Client: This site mixes greasy helical surface, an exposed strand edge and several arginines, so a binder has to cover nonpolar groups without stranding polar ones. The target is a fumarate reductase/succinate dehydrogenase flavoprotein-like C-terminal domain-containing protein from Rhodobacterales.

Target sequence: MLADLRNTMTNNVGVVRSASGLKQALRDIAKLETANRACQSFVNMTATATLIATAALLREESRGGHFRKDFPKTDNTQAHRSRLTLDQAMTVRAKIIENGP

Starting minibinder, 81 residues: SREEEYRKSAKRLKRVLLGVADEDEDEEEDEEEVKKAGKMKNATLTVDGKKDTASMEVDGMTFPFPSEMALSNNLKQLLSQ

This is the structural model for those sequences.
């Protein structure tokens, strides 16, 4: 379970990111979370992964260490502070799962 | 220093996520008293798009990181154990 989550984050929430990869990561994270929901420490880690992947998905630009190959330019309209709650991230994840690939 | 602050932040976040104390000299004592990790109910991720810094807040505790990638790498390190 740990290796699967680590691989998901490395492969799709790593140095090069895209909307399709981030959506796939969220689906995979949710599947791992459901299969291991009795392990609270693991669920805490999938919650953290969900926040990271969702924030990256919503940030449609590239800047600093955040590189979205589908949005390769810096977008100064996104040069602001953004705040994402876990509830909001879970809602986005649920919608992605509902709509499928 | 900010570097020391970030190192402490990573250690503190590990304790919150895994429900374990510091893995150093206190691990034996802490493992005997360690309970299950608590559920994260009120978690927030803040990203400063201008400065590229990130901060995670869990149940009123704040965990600053020098970037979102630094936070992501911290999680990947925890998953490598």
């Amino acid at each position: 379970m740990l290796a699967d989550l680590r691989n998901t984050m490395t492969n799709n929430v790593g140095v090069v990111r895209s909307a399709s990869g981030l959506k796939q990561a969220l689906r995979d994270i949710a599947k791992l979370e459901t299969a291991n929901r009795a392990c609270q420490s693991f669920v805490n880690m999938t919650a953290t992964a969900t926040l990271i992947a969702t924030a990256a998905l919503l940030r449609e630009e590239s800047r600093g260490g955040h590189f979205r190959k589908d949005f390769p330019k810096t977008d100064n309209t996104q040069a602001h502070r953004s705040r994402l709650t876990l509830d909001q991230a879970m809602t986005v994840r649920a919608k992605i799962i509902e709509n499928g690939p | 220093s900010r570097e020391e602050e970030y190192r402490k932040s990573a250690k503190r976040l590990k304790r919150v996520l895994l429900g374990v104390a510091d893995e150093d000299e206190d691990e034996e004592e802490d493992e005997e008293e360690v309970k299950k990790a608590g559920k994260m109910k009120n978690a927030t991720l803040t990203v400063d798009g201008k400065k590229d810094t990130a901060s995670m807040e869990v149940d009123g505790m704040t965990f600053p990181f020098p970037s979102e990638m630094a936070l992501s790498n911290n999680l990947k390190q925890l998953l490598s154990q």

Consultant: Every structure and change in binding we discuss is computed, not measured. Swaps are always in the binder, and each variant is compared with the current lead, initially the starting design.

Client: What comes of L to F at position 75, L to Y at 79 and S to Q at 80?

Consultant: Predicted binding is weaker. On the binder's second helix, F75 keeps leucine's contacts with target M45, T48 and A49 and adds M9 and I52. Y79 adds target L2, while Q80 loses a slight touch on target R6. The rings reach more surface but may fit it less comfortably.

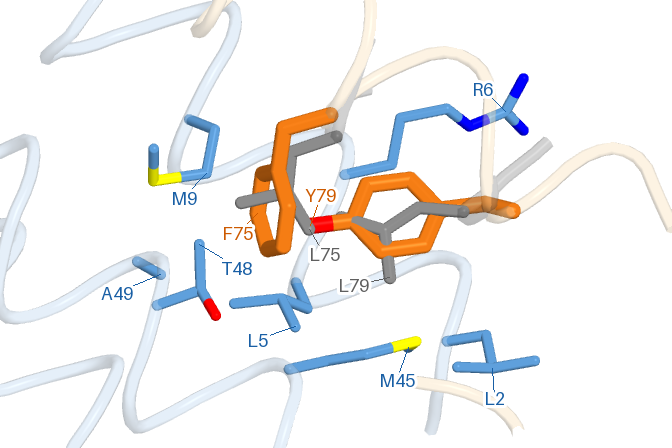
L to F at 75 and L to Y at 79 near target L2, M9 and M45, with old side chains gray, new ones orange and target residues blue. Here and below, any dashes link polar atoms that lie close in one sampled model; the description keeps to bonds found in a majority of the models.

Client: And A to L at position 43 with E to Q at 57?

Consultant: Predicted binding is about the same. On the binder's first strand, L43 keeps its backbone bond to target L86 and reaches target A47 and L51. Q57 loses the salt bridge to target R83, so a gain and a loss may cancel.

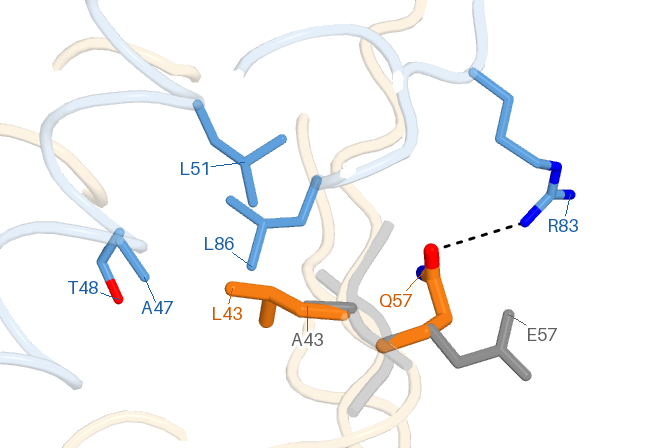
A to L at 43 and E to Q at 57, with target A47, L51, R83 and L86.

Client: How about M to N at position 40 and L to R at 79?

Consultant: The pair weakens predicted binding. Binder L79 rests against target L5, R6 and M45, whereas arginine gives up that packing and brings a positive charge near R6. Repulsion is plausible, though binder loop residue 40 also loses its backbone hydrogen bond to target N44.

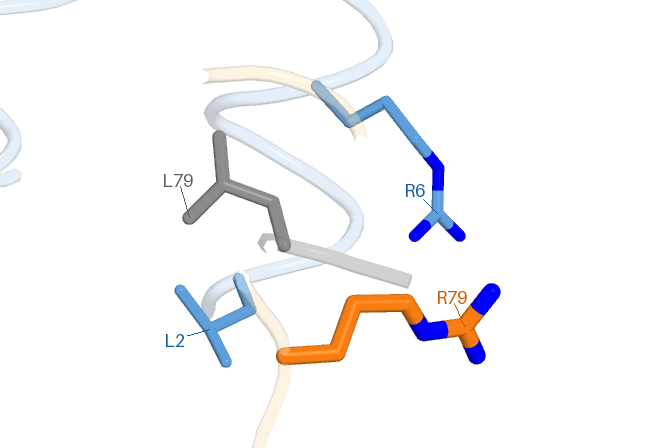
L to R at 79 near target L2 and R6, with the old binder overlaid on the new pose.

Client: What does L to I at position 18 do?

Consultant: It leaves predicted binding essentially unchanged. This residue in the binder's first helix still meets target M45 and adds S41. Either nonpolar shape seems acceptable.

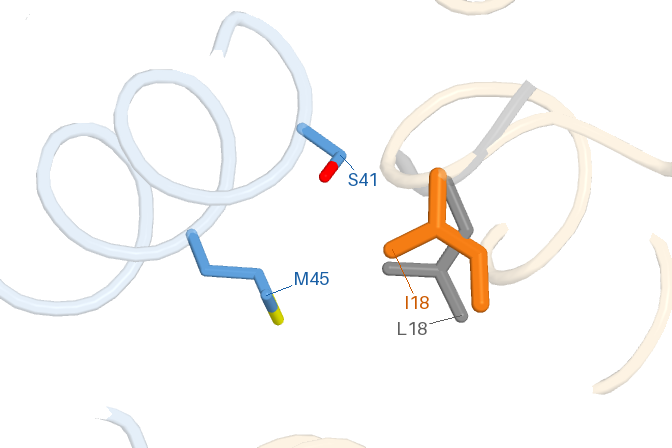
L to I at 18 beside target S41 and M45.

Client: Take L to N at position 17, L to F at 71 and L to H at 79.

Consultant: Predicted binding is far weaker. Binder N17 keeps the backbone bond to target N44 but stops packing against it, while F71 adds target T48 alongside I52. H79 trades target L5 and M45 for L2. Replacing two leucines with polar residues probably costs nonpolar burial, but no single swap can be blamed.

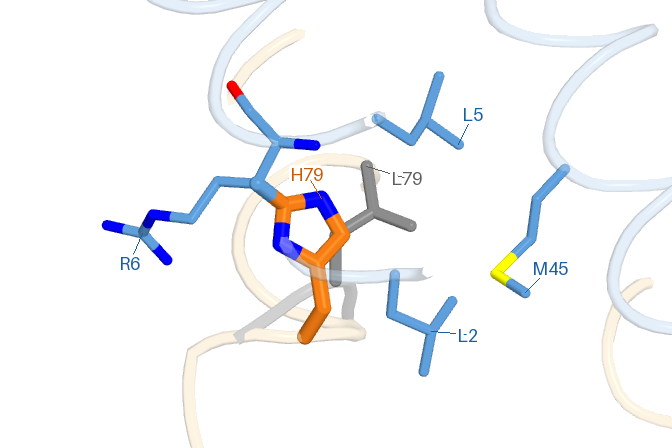
L to H at 79 among target L2, L5, R6 and M45.

Client: What about V to I at position 47, S to V at 55 and S to L at 72?

Consultant: Predicted binding is stronger, and this becomes the current lead. Binder L72 reaches target M9 as well as I52, which serine already meets. I47 keeps its backbone pairing with target S82, and V55 has no lasting target contact. Elsewhere, binder K76 gains a hydrogen bond to target T10 and L78 meets target M45. Better nonpolar coverage may help, though the swaps share the credit.

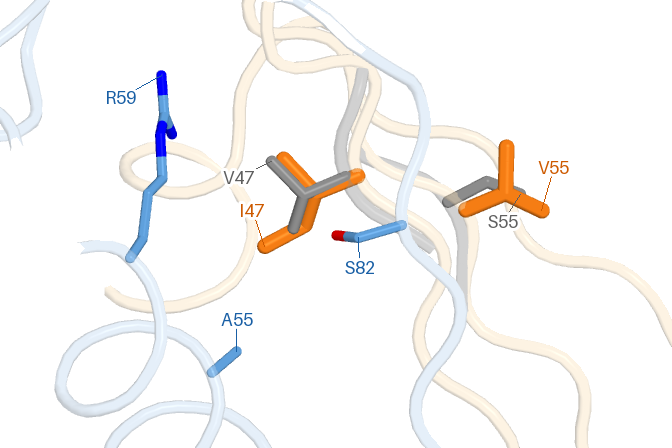
V to I at 47 and S to V at 55, with target A55, R59 and S82.

Client: And L to M at position 45, K to Q at 50 and Q to F at 81?

Consultant: This variant has weaker predicted binding. Binder M45 keeps target L51 and adds I52, while positions 50 and 81 only graze the target before and after. Binder L78 loses target M45 and L79 loses target L2, so the cost may lie at the helix end.

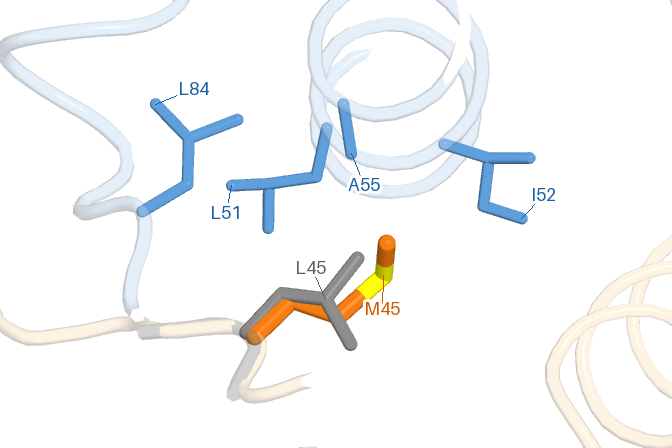
L to M at 45 beside target L51, I52, A55 and L84.

Client: What happens with Q to E at position 77?

Consultant: Predicted binding hardly moves. Neither side chain at this helix position keeps contact with the target, so the added charge apparently goes unfelt.

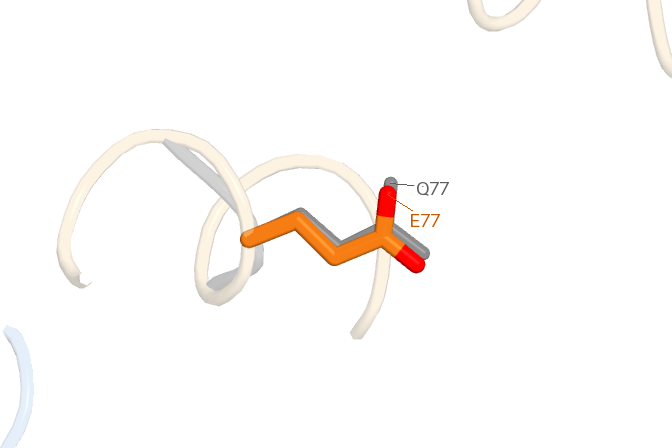
Q to E at 77, with no target residue near enough to draw.

Client: How do A to N at position 43 and S to M at 80 fare?

Consultant: They make predicted binding weaker. Binder N43 retains alanine's contacts with target L86, and M80 settles against target R6, but L78 and L79 again lose target M45 and L2, respectively. A polar amide may also be a poor neighbor for the target's leucines.

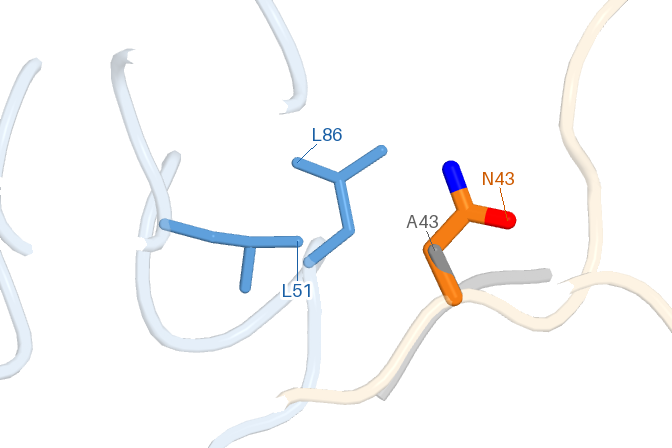
A to N at 43 beside target L51 and L86.

Client: And A to W at position 43?

Consultant: There is little change in predicted binding. Tryptophan keeps target L86 and adds N44, A47 and L51, but binder G38 and M40 lose contacts with target N44. The ring seems to fit at some expense to the neighboring loop.

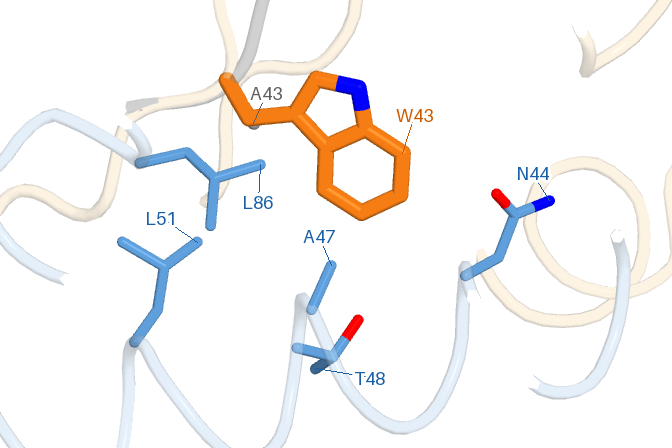
A to W at 43 among target N44, A47, L51 and L86.

Client: What about G to T at position 49 with K to F at 50?

Consultant: Predicted binding stays level. In this binder loop, T49 exchanges glycine's backbone bonds to target R59 and R63 for packing against R59 and hydrogen bonds to the target backbone at Q78 and H80. F50 finds no steady partner. It looks like an even trade.

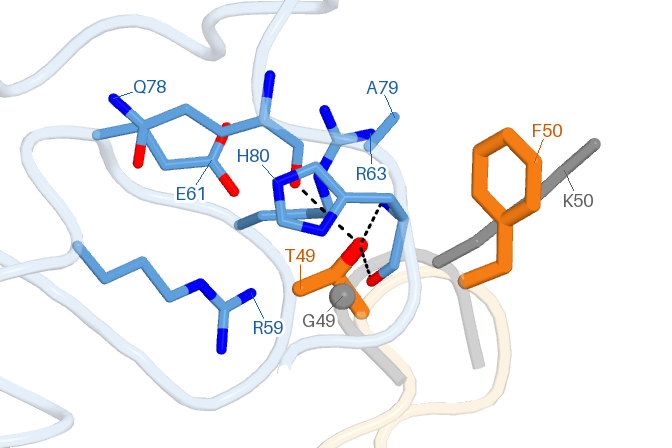
G to T at 49 and K to F at 50, with target R59, R63, Q78 and H80.

Client: Consider L to T at position 45 and G to Q at 49.

Consultant: Predicted binding is again similar. Binder T45 still meets target L51 and pairs with L84. Q49 keeps glycine's bonds and adds others to target Q78 and S82. New hydrogen bonds must repay the cost of displacing water, which may limit their value.

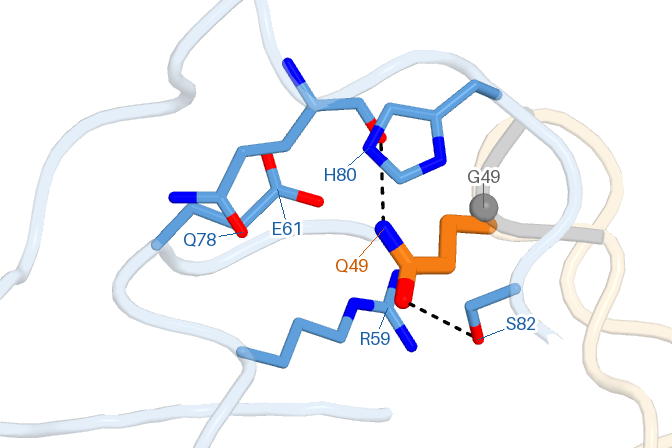
G to Q at 49 near target R59, Q78, H80 and S82.

Client: And G to A at position 49?

Consultant: Predicted binding becomes stronger, so A49 joins the current lead. It keeps the backbone pairing with target H80 but loses the bonds to target R59 and R63, so contacts do not explain the gain. Alanine is less flexible than glycine and may steady the loop without the polar bulk of threonine or glutamine.

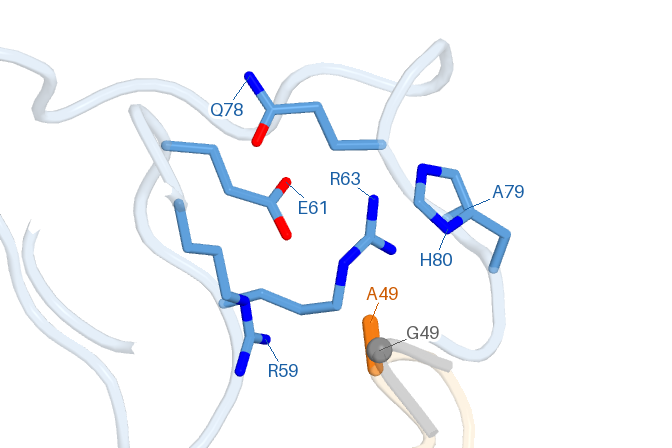
G to A at 49 near target R59, R63 and H80.

Client: What does M to F at position 56 do?

Consultant: It gives weaker predicted binding. On the binder's second strand, both residues meet target T48 and L51. Elsewhere, target M45 gains binder L18 and loses L78. The contacts give no clear cause, though a rigid ring may fit less easily than flexible methionine.

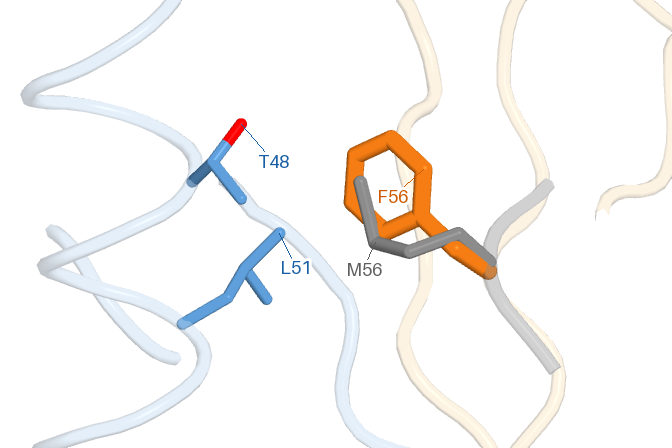
M to F at 56 beside target T48 and L51.

Client: How about E to G at position 32, K to E at 39 and Q to E at 77?

Consultant: Predicted binding is much as before. Binder positions 32 and 77 have no steady target contact either way. Loop residue K39 lies against target Q40, while E39 only brushes Q40 and N44, suggesting that the lysine contact is dispensable.

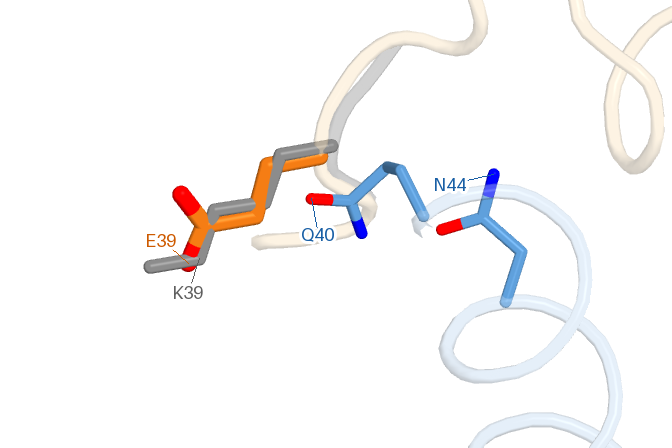
K to E at 39 near target Q40 and N44.

Client: And K to E at position 39 with N to F at 74?

Consultant: Together they give stronger predicted binding, and both enter the current lead. Binder E39 again only brushes the target, and position 74 stays out of steady contact. Binder L18 gains target M45 while L72 loses target I52, which offers no clear explanation. F74 might stabilize the binder itself, but no variant tests it alone.

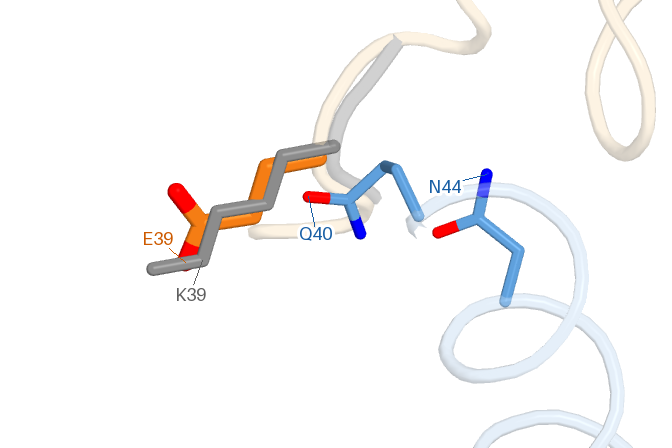
K to E at 39, shown with target Q40 and N44.

Client: What follows from E to K at position 39, I to V at 47 and A to G at 49?

Consultant: Restoring these starting residues weakens predicted binding. Binder K39 regains target Q40, G49 regains a bond to target R59, and V47 pairs with target S82 as isoleucine does. The contacts do not account for the loss, though it agrees with the earlier preference for alanine at 49.

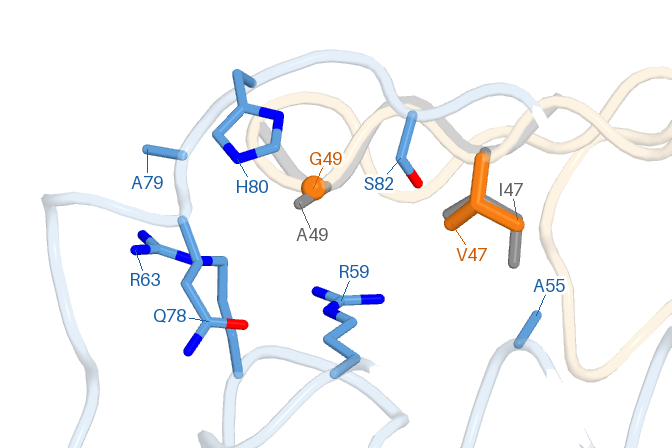
A to G at 49 and I to V at 47, with target R59, H80 and S82.

Client: Take E to R at position 39, E to P at 57 and L to F at 75.

Consultant: Predicted binding turns far weaker. Binder R39 meets target Q40, and P57 loses a faint contact with target R83. F75 again spreads onto target M9 and I52, while binder L72 loses target M9 and L78 loses target M45. The ring may crowd its neighbors, and proline, lacking a backbone NH, may disturb the second strand.

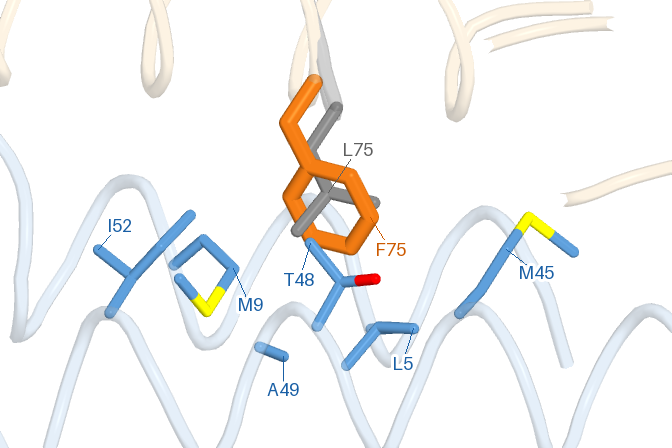
L to F at 75 among target M9, M45, T48, A49 and I52.

Client: What about L to V at position 75 and K to F at 76?

Consultant: Predicted binding is roughly unchanged. Binder V75 gives up leucine's packing and only skims target T48 and I52. F76 loses the hydrogen bond to target T10 but lies across R6, M9 and T10, perhaps making up for the smaller neighbor.

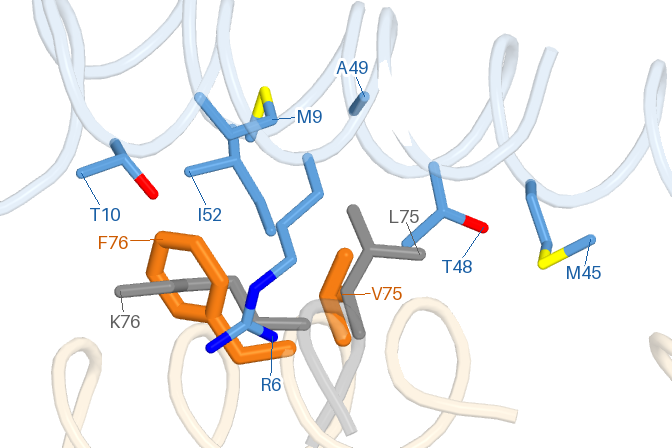
L to V at 75 and K to F at 76, with target R6, M9, T10 and T48.

Client: Which design comes out best overall?

Consultant: The current lead, whose predicted binding is far stronger than the starting design's. It carries E39, I47, A49, V55, L72 and F74.

Its sequence: SREEEYRKSAKRLKRVLLGVADEDEDEEEDEEEVKKAGEMKNATLTIDAKKDTAVMEVDGMTFPFPSEMALLNFLKQLLSQ

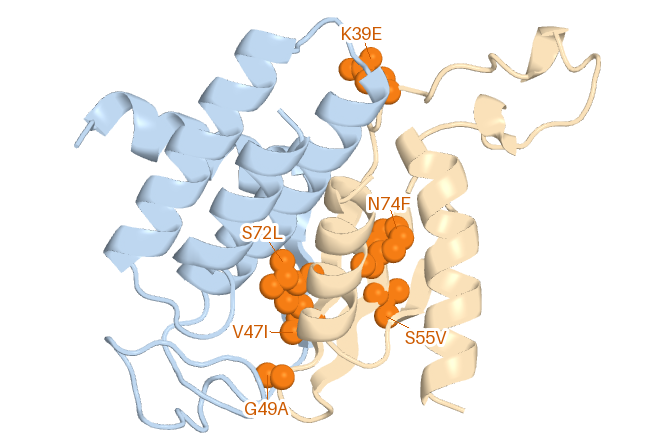
The final complex, with the target pale blue, the binder pale orange and side chains that differ from the start as orange spheres.

Client: So what does this target want from a binder?

Consultant: The predictions favor a paired strand beside a nonpolar helix face. Binder positions 43, 45, 47 and 49 bond through their backbones to target L86, L84, S82 and H80. Alanine is favored at 49, the only swap to strengthen predicted binding on its own. Position 43 tolerates larger nonpolar residues without clear benefit, and 56 prefers methionine to phenylalanine against target L51.

On the helix, the favored design has leucines at 71, 72, 75, 78 and 79 covering the target patch around M9, M45 and I52. Around them, binder E68 forms a salt bridge with target R17, K76 bonds to target T10, and the backbones of L17 and G38 bond to target N44.

The predictions argue against arginine, histidine or tyrosine at 79, phenylalanine at 75, asparagine at 43 and proline at 57, although each appears only alongside other swaps. Extra contacts alone are a poor guide here: the predictions favor aliphatic side chains that fit while leaving their neighbors' packing intact.